# Nanobody substitutions against a Micrarchaeota lipoate--protein ligase

The starting design was a 122-residue nanobody (VHH) that sat against strands and loops of a lipoate--protein ligase from unclassified Candidatus Micrarchaeota, with its CDR3 reaching a neighboring helix. All structures and binding outcomes described here were computed, not measured.

Target sequence: MRDGRNIYKAQKLIKVKVKYDDRIREIEINGDFFLHPEESIADLERMLVGVETNKEKIRQKVKEFLSSGVEAFGFDAETMSEAIIGAIKVD

Starting design: QVQLVESGGGLVQAGGSLRLSCAASGFTFSDYVIAWFRRAPGKEREFVAAIYLDDGITFYTDSVKGRFTISRDHAKNTVSLQMNSLRPEDTAVYYCAARESGPNTRGRFKYWGQGTRVTVSA

This is the structural model for those sequences.
Amino acid sequence: MRDGRNIYKAQKLIKVKVKYDDRIREIEINGDFFLHPEESIADLERMLVGVETNKEKIRQKVKEFLSSGVEAFGFDAETMSEAIIGAIKVD
Amino acid sequence: QVQLVESGGGLVQAGGSLRLSCAASGFTFSDYVIAWFRRAPGKEREFVAAIYLDDGITFYTDSVKGRFTISRDHAKNTVSLQMNSLRPEDTAVYYCAARESGPNTRGRFKYWGQGTRVTVSA
């Protein structure tokens, strides 16, 4: 189990803290982006647990979240997945 | 202490315009994000528009794009919402809200005004 952190500049800042092995085990996402309902970030965090530590797998899960009727501004599936994968060391 | 005071609400006919104002005090203006939310009778509060006070970047909910414009005035510490082409479904109490900008927020707005009523008659 490894820890990772990243601060990524999408349209707005994204700050990621992650615990992972071959899969995401815990993740916290903060940032200067905007979500409504505000609580929806916890839904994205929950949806990401168990996802493989692979950029495309992460991107597809974020895309699924963004399709759920959430209003999200300051990032998209590509930039959020970059922020997350950037916190993960790939050997 | 952070304070937000809305003004400019009223009664207007469909197709008309109103300009809402949010006067902000008690913080360094440019460190915040200011947003307008609204609540129609019997409905949940919904997001309308936001502005990042440092760089002026704005966001709008889809139903108001092209009709509403949010703007800032650093000299007066105010944020305005120009509402054009108003429709009966825009009828609501409009609230100004603020949160700190920066990577440690989760987008949650901490400070809220008391609201200003907008009524759009058919």

Numbering is sequential along each chain and follows no antibody scheme. The binder's framework residues Phe37 and Phe47 lay against target Phe34 and His36, while CDR2 gathered around target Lys12 and Phe73. CDR3 hydrogen-bonded to the target backbone between Ile29 and Phe33 and extended to Ile41 and Glu45 on the helix. Each variant was made from, and compared with, the best design so far, called the incumbent.

## F59N

F59N in CDR2 was predicted to bind far worse. The binder's Phe59 had rested against target Gln11 and Phe73, and the variant could not be placed reliably. A small polar amide was probably a poor substitute for a ring beside an aromatic partner.

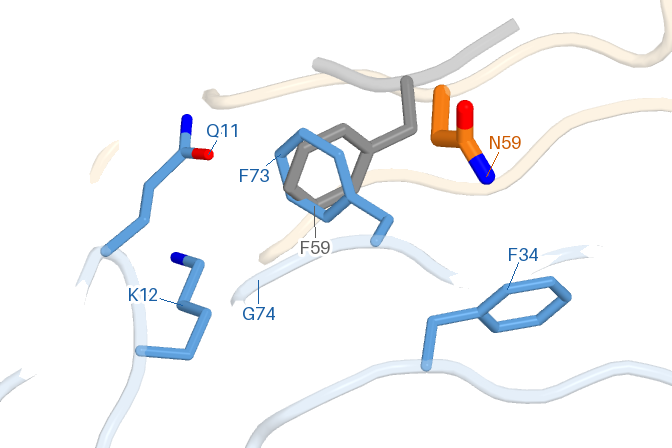
F59N, with the old side chain gray, the new one orange, and target Gln11, Lys12, Phe34, Phe73 and Gly74 blue. In every panel, a dashed line is a polar contact in that particular model; the discussion ignores those that don't recur across predictions.

## Y52K

Predicted affinity fell sharply with Y52K in CDR2. The tyrosine had lain against target Lys12 and Asp32 and hydrogen-bonded to the Asp32 backbone. No dependable model emerged with lysine, which lacks the ring and may have been repelled by Lys12.

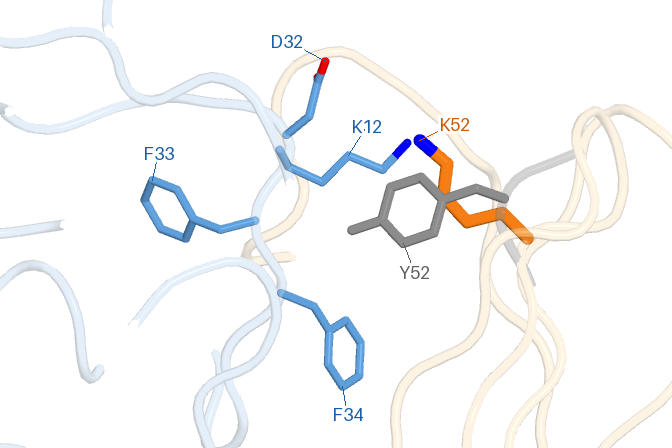
Y52K beside target Lys12, Asp32, Phe33 and Phe34.

## Y52R and F109L

The calculation strongly disfavored Y52R with F109L. The pair removed both the CDR2 ring at target Lys12 and Asp32 and a CDR3 ring at target Phe34, leaving the binding mode uncertain. Either loss could have been responsible.

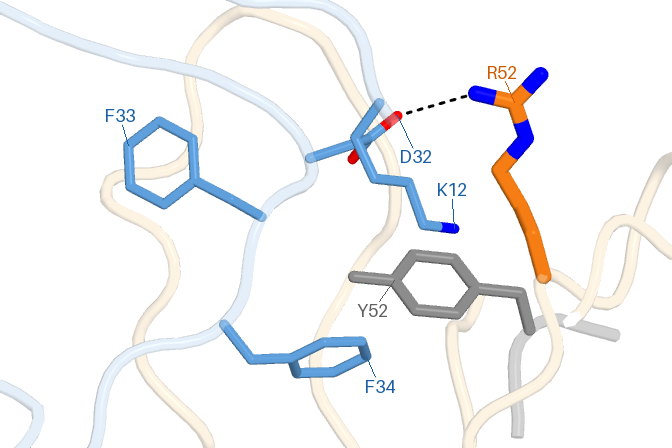
Y52R near target Lys12, Asp32 and Phe34.

## I57D and S101Y

Predicted binding was weaker with I57D in CDR2 and S101Y in CDR3. The binder's Asp57 kept isoleucine's contact with target Lys12, added a salt bridge to it and reached Phe73. The new tyrosine leaned on target Asp32, which serine had only grazed. However, binder Arg99 lost its salt bridge to Asp32, and the aromatic contacts rearranged, perhaps outweighing the local gains.

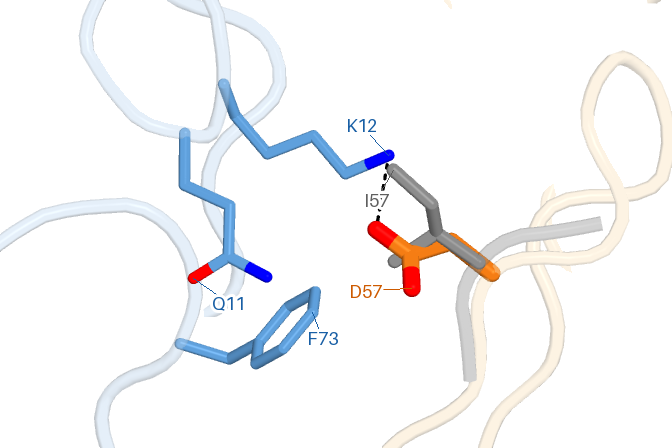
I57D with target Gln11, Lys12 and Phe73.

## D55L and R106W

Together, D55L in CDR2 and R106W in CDR3 were predicted to weaken binding greatly. The original side chains had formed salt bridges with target Lys12 and Glu45, respectively. Neither hydrophobic replacement could supply that pairing, which may explain why no convincing complex was found.

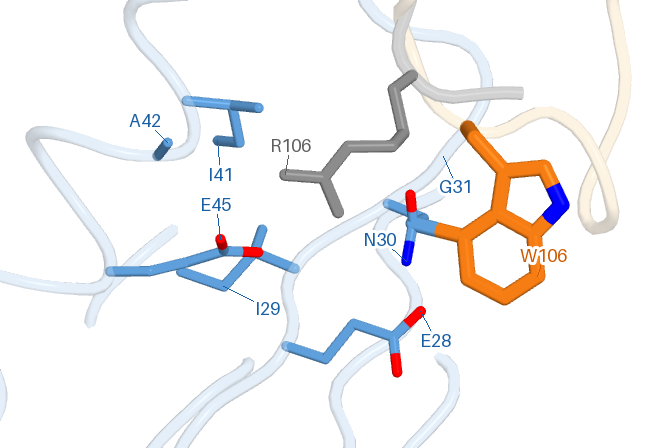
R106W near target Ile29, Asn30, Ile41 and Glu45.

## R106V

R106V was predicted to bind worse. Besides pairing with target Glu45, the arginine had lain along Ile41 and hydrogen-bonded to Asn30 and the Ile29 backbone. The variant's placement was uncertain, but valine has neither the reach nor the polar groups for that role.

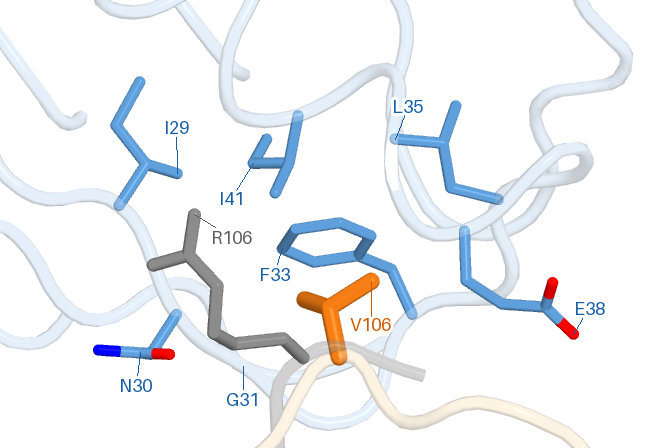
R106V among target Ile29, Asn30, Glu38 and Ile41.

## R99K

Predicted affinity rose with R99K in CDR3, and this variant became the incumbent. Arginine had made a salt bridge with target Asp32 and hydrogen bonds to the Asp32 and Phe33 backbone. Lysine gave these up and settled against target Phe34, as did the binder's Ala50, Tyr52 and Phe59. The slimmer side chain may have let the binder close around that ring.

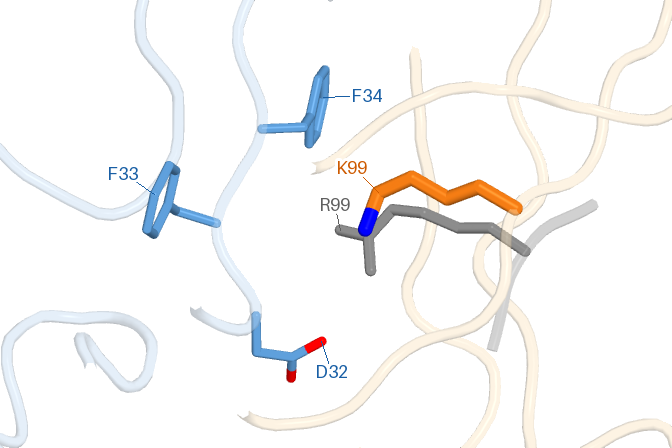
R99K beside target Asp32, Phe33 and Phe34.

## F59M on the R99K background

Adding F59M made predicted binding much weaker. In the incumbent, Phe59 had spanned target Gln11, Lys12, Phe34, Phe73 and Gly74, whereas methionine kept only the phenylalanines. Binder Arg45 gained bonds to target His36 and Glu38, but binder Arg106 lost its hydrogen bonds, suggesting a costly shift across the interface.

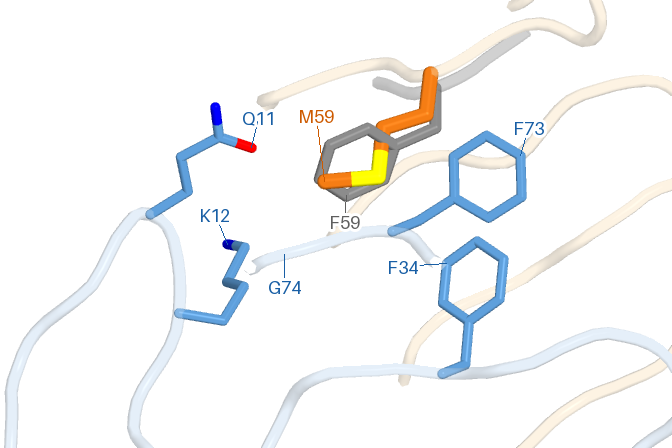
F59M with target Gln11, Lys12, Phe34, Phe73 and Gly74.

## P103H

P103H in CDR3 was disfavored by the calculation. Histidine retained proline's backbone hydrogen bond with target Gly31 and added contact with Leu13 and Lys15. Its neighbors Gly102 and Asn104, however, lost their hydrogen bonds to target Asp32 and Lys15. Proline's rigidity probably helped hold the loop in register.

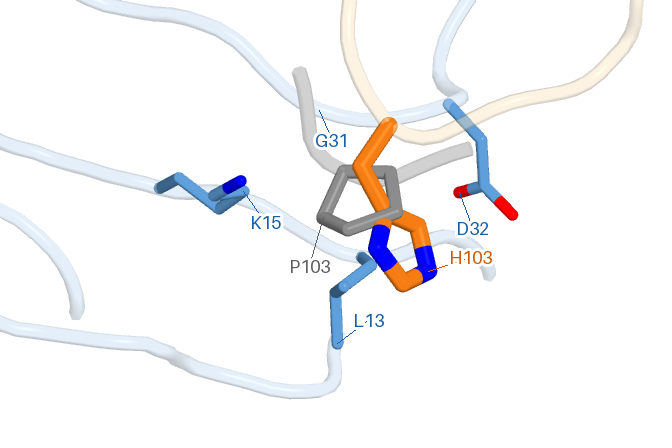
P103H near target Leu13, Lys15, Gly31 and Asp32.

## K99I and N104D

With K99I and N104D in CDR3, predicted affinity fell. The aspartate turned a hydrogen bond to target Lys15 into a salt bridge, but the isoleucine made no lasting contact where lysine had met target Phe34. Backbone hydrogen bonds from binder Gly102 and Thr105 also disappeared, and the new charge pair apparently did not compensate.

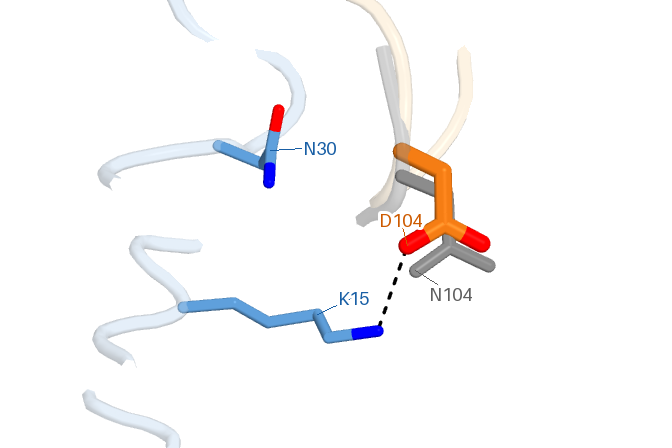
N104D beside target Lys15 and Asn30.

## F59M and K99R

The combination of F59M and K99R was predicted to bind far worse. Both replaced residues had touched target Phe34, and no trustworthy pose remained to explain the result. Because K99R restored the original arginine, this variant amounted to the starting design with F59M alone.

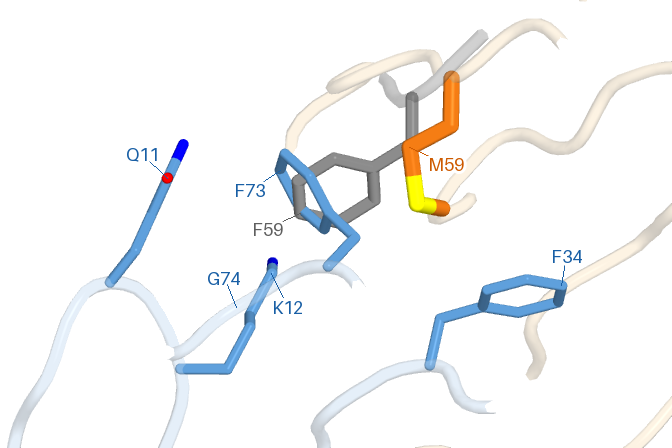
F59M near target Gln11, Phe34 and Phe73.

## R106T

R106T was predicted to weaken binding. Threonine only brushed target Asn30, giving up arginine's links to Ile29, Ile41 and Glu45, and the adjacent binder Thr105 lost its main-chain pairing with target Gly31. A short polar residue apparently could not bridge strand and helix.

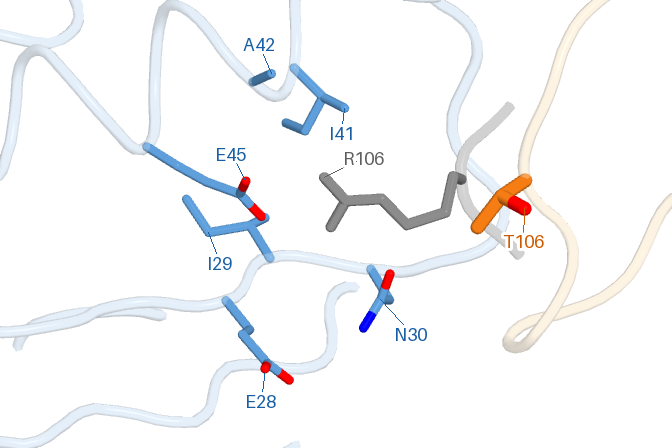
R106T near target Ile29, Asn30, Ile41 and Glu45.

## Y52I

Y52I caused a large drop in predicted affinity. The incumbent's Tyr52 had touched target Phe34 as well as Lys12 and Asp32, and the variant found no clear placement. Hydrophobicity alone seemed unable to replace a flat ring with a hydrogen-bonding hydroxyl.

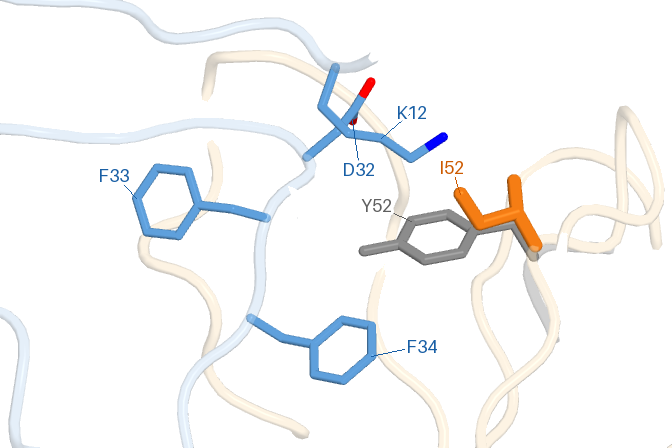
Y52I with target Lys12, Asp32 and Phe34.

## S101L and R108Y

The calculation favored S101L with R108Y, and both CDR3 substitutions joined R99K in the incumbent. Serine and arginine had scarcely reached target Asp32 and Glu38, respectively, whereas leucine and tyrosine rested against them. Binder Lys99 gained a hydrogen bond to the target Gly31 backbone as binder Pro103 lost its own. Fuller surface contact plausibly helped, though neither substitution was tested alone.

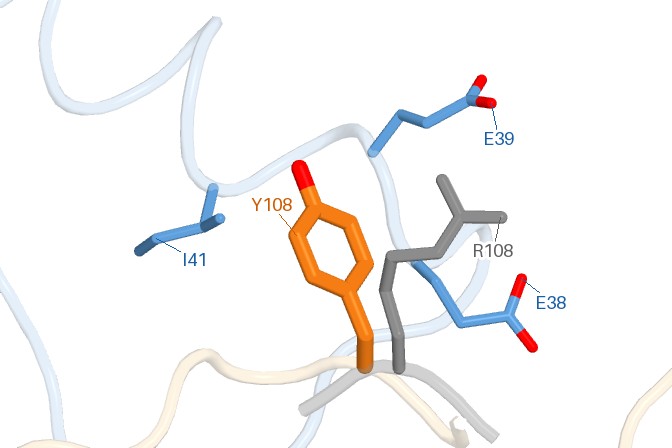
R108Y beside target Glu38, Glu39 and Ile41.

## K99S and P103N

Predicted binding was far weaker with K99S and P103N. Lysine had engaged target Gly31 and Phe34, and proline had covered Leu13 and Lys15. The variant had no reliable pose, possibly because it lost both side-chain reach and loop rigidity.

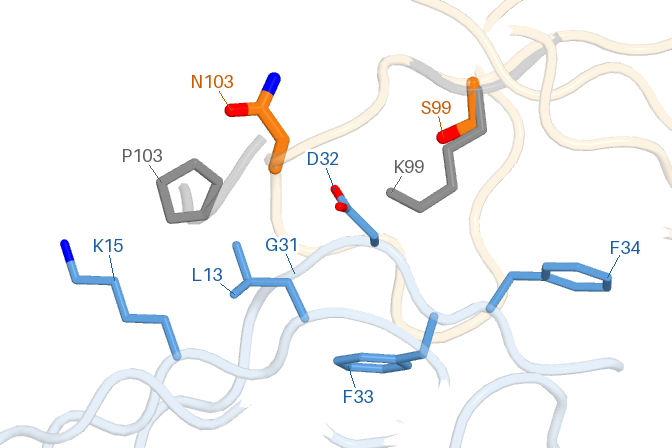
P103N and K99S laid onto the incumbent's pose, with target Leu13, Lys15, Gly31 and Phe34.

## F59M on the R99K, S101L and R108Y background

Here F59M was predicted to bind better, and it was carried forward. Phenylalanine had touched only target Gln11 and Phe73 in this incumbent, and methionine kept Phe73. In the binder framework, Phe47 gained a backbone hydrogen bond to target Glu71 and Trp112 met target His36, although binder Arg45 and Ile57 lost contacts. The same substitution had been strongly disfavored without S101L and R108Y, so that pair may have reseated the binder in a way that suited a flexible side chain.

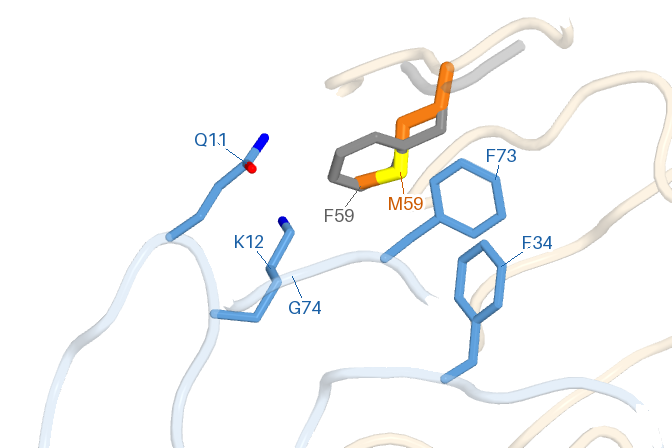
F59M among target Gln11, Phe34 and Phe73.

## K99N

K99N lowered predicted affinity steeply and left the complex poorly defined. Asparagine was probably too short to lie along target Phe34 while reaching the Gly31 backbone, as lysine had.

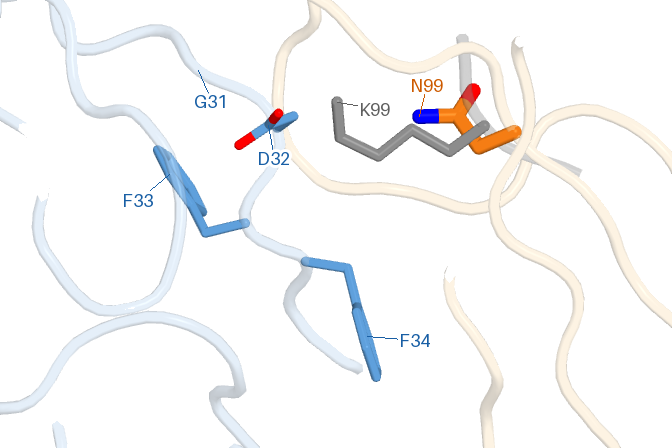
K99N near target Gly31, Asp32 and Phe34.

## R106Y

R106Y was heavily disfavored by the calculation, with no credible pose. A rigid, neutral ring presumably could not reproduce arginine's salt bridge to target Glu45 together with its hydrogen bonds to Ile29 and Asn30.

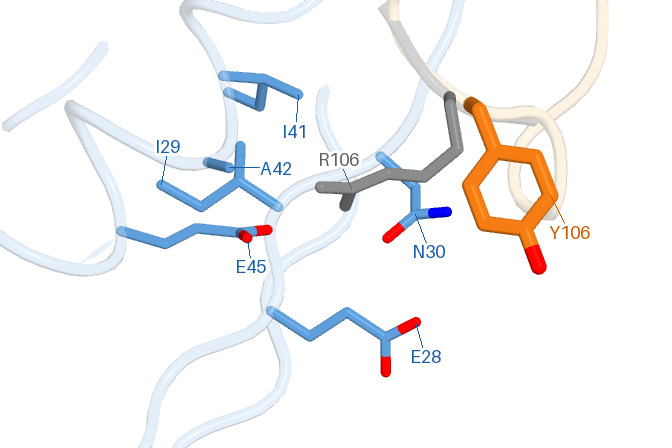
R106Y with target Ile29, Asn30, Ile41 and Glu45.

## The final design and what the target wants

The best design carried F59M, R99K, S101L and R108Y. It was predicted to bind far better than the start, with a confidently modelled interface.

Final design: QVQLVESGGGLVQAGGSLRLSCAASGFTFSDYVIAWFRRAPGKEREFVAAIYLDDGITMYTDSVKGRFTISRDHAKNTVSLQMNSLRPEDTAVYYCAAKELGPNTRGYFKYWGQGTRVTVSA

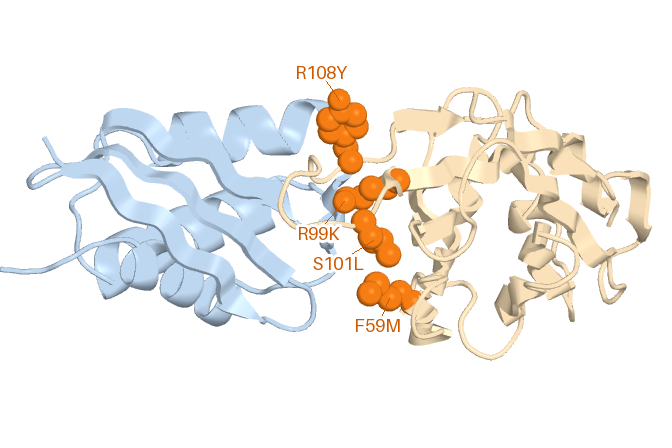
The final complex, with the target pale blue, the binder pale orange and the substituted side chains as orange spheres.

The predictions favored a binder that enclosed target Phe34 with Phe47, Ala50, Tyr52, Lys99 and Phe109. Binder position 52 preferred tyrosine's ring and hydroxyl, position 99 a long, slender lysine, and position 106 an arginine linking the target's strand and helix. Binder Pro103 appeared to support CDR3's hydrogen bonds, while Leu101 and Tyr108 were favored as a pair. Position 59 suited a hydrophobic side chain against target Phe73, with methionine preferred only alongside that pair.

The predictions argued against replacing binder Tyr52 or Arg106, shortening Lys99, or accepting a new salt bridge at the expense of established contacts nearby.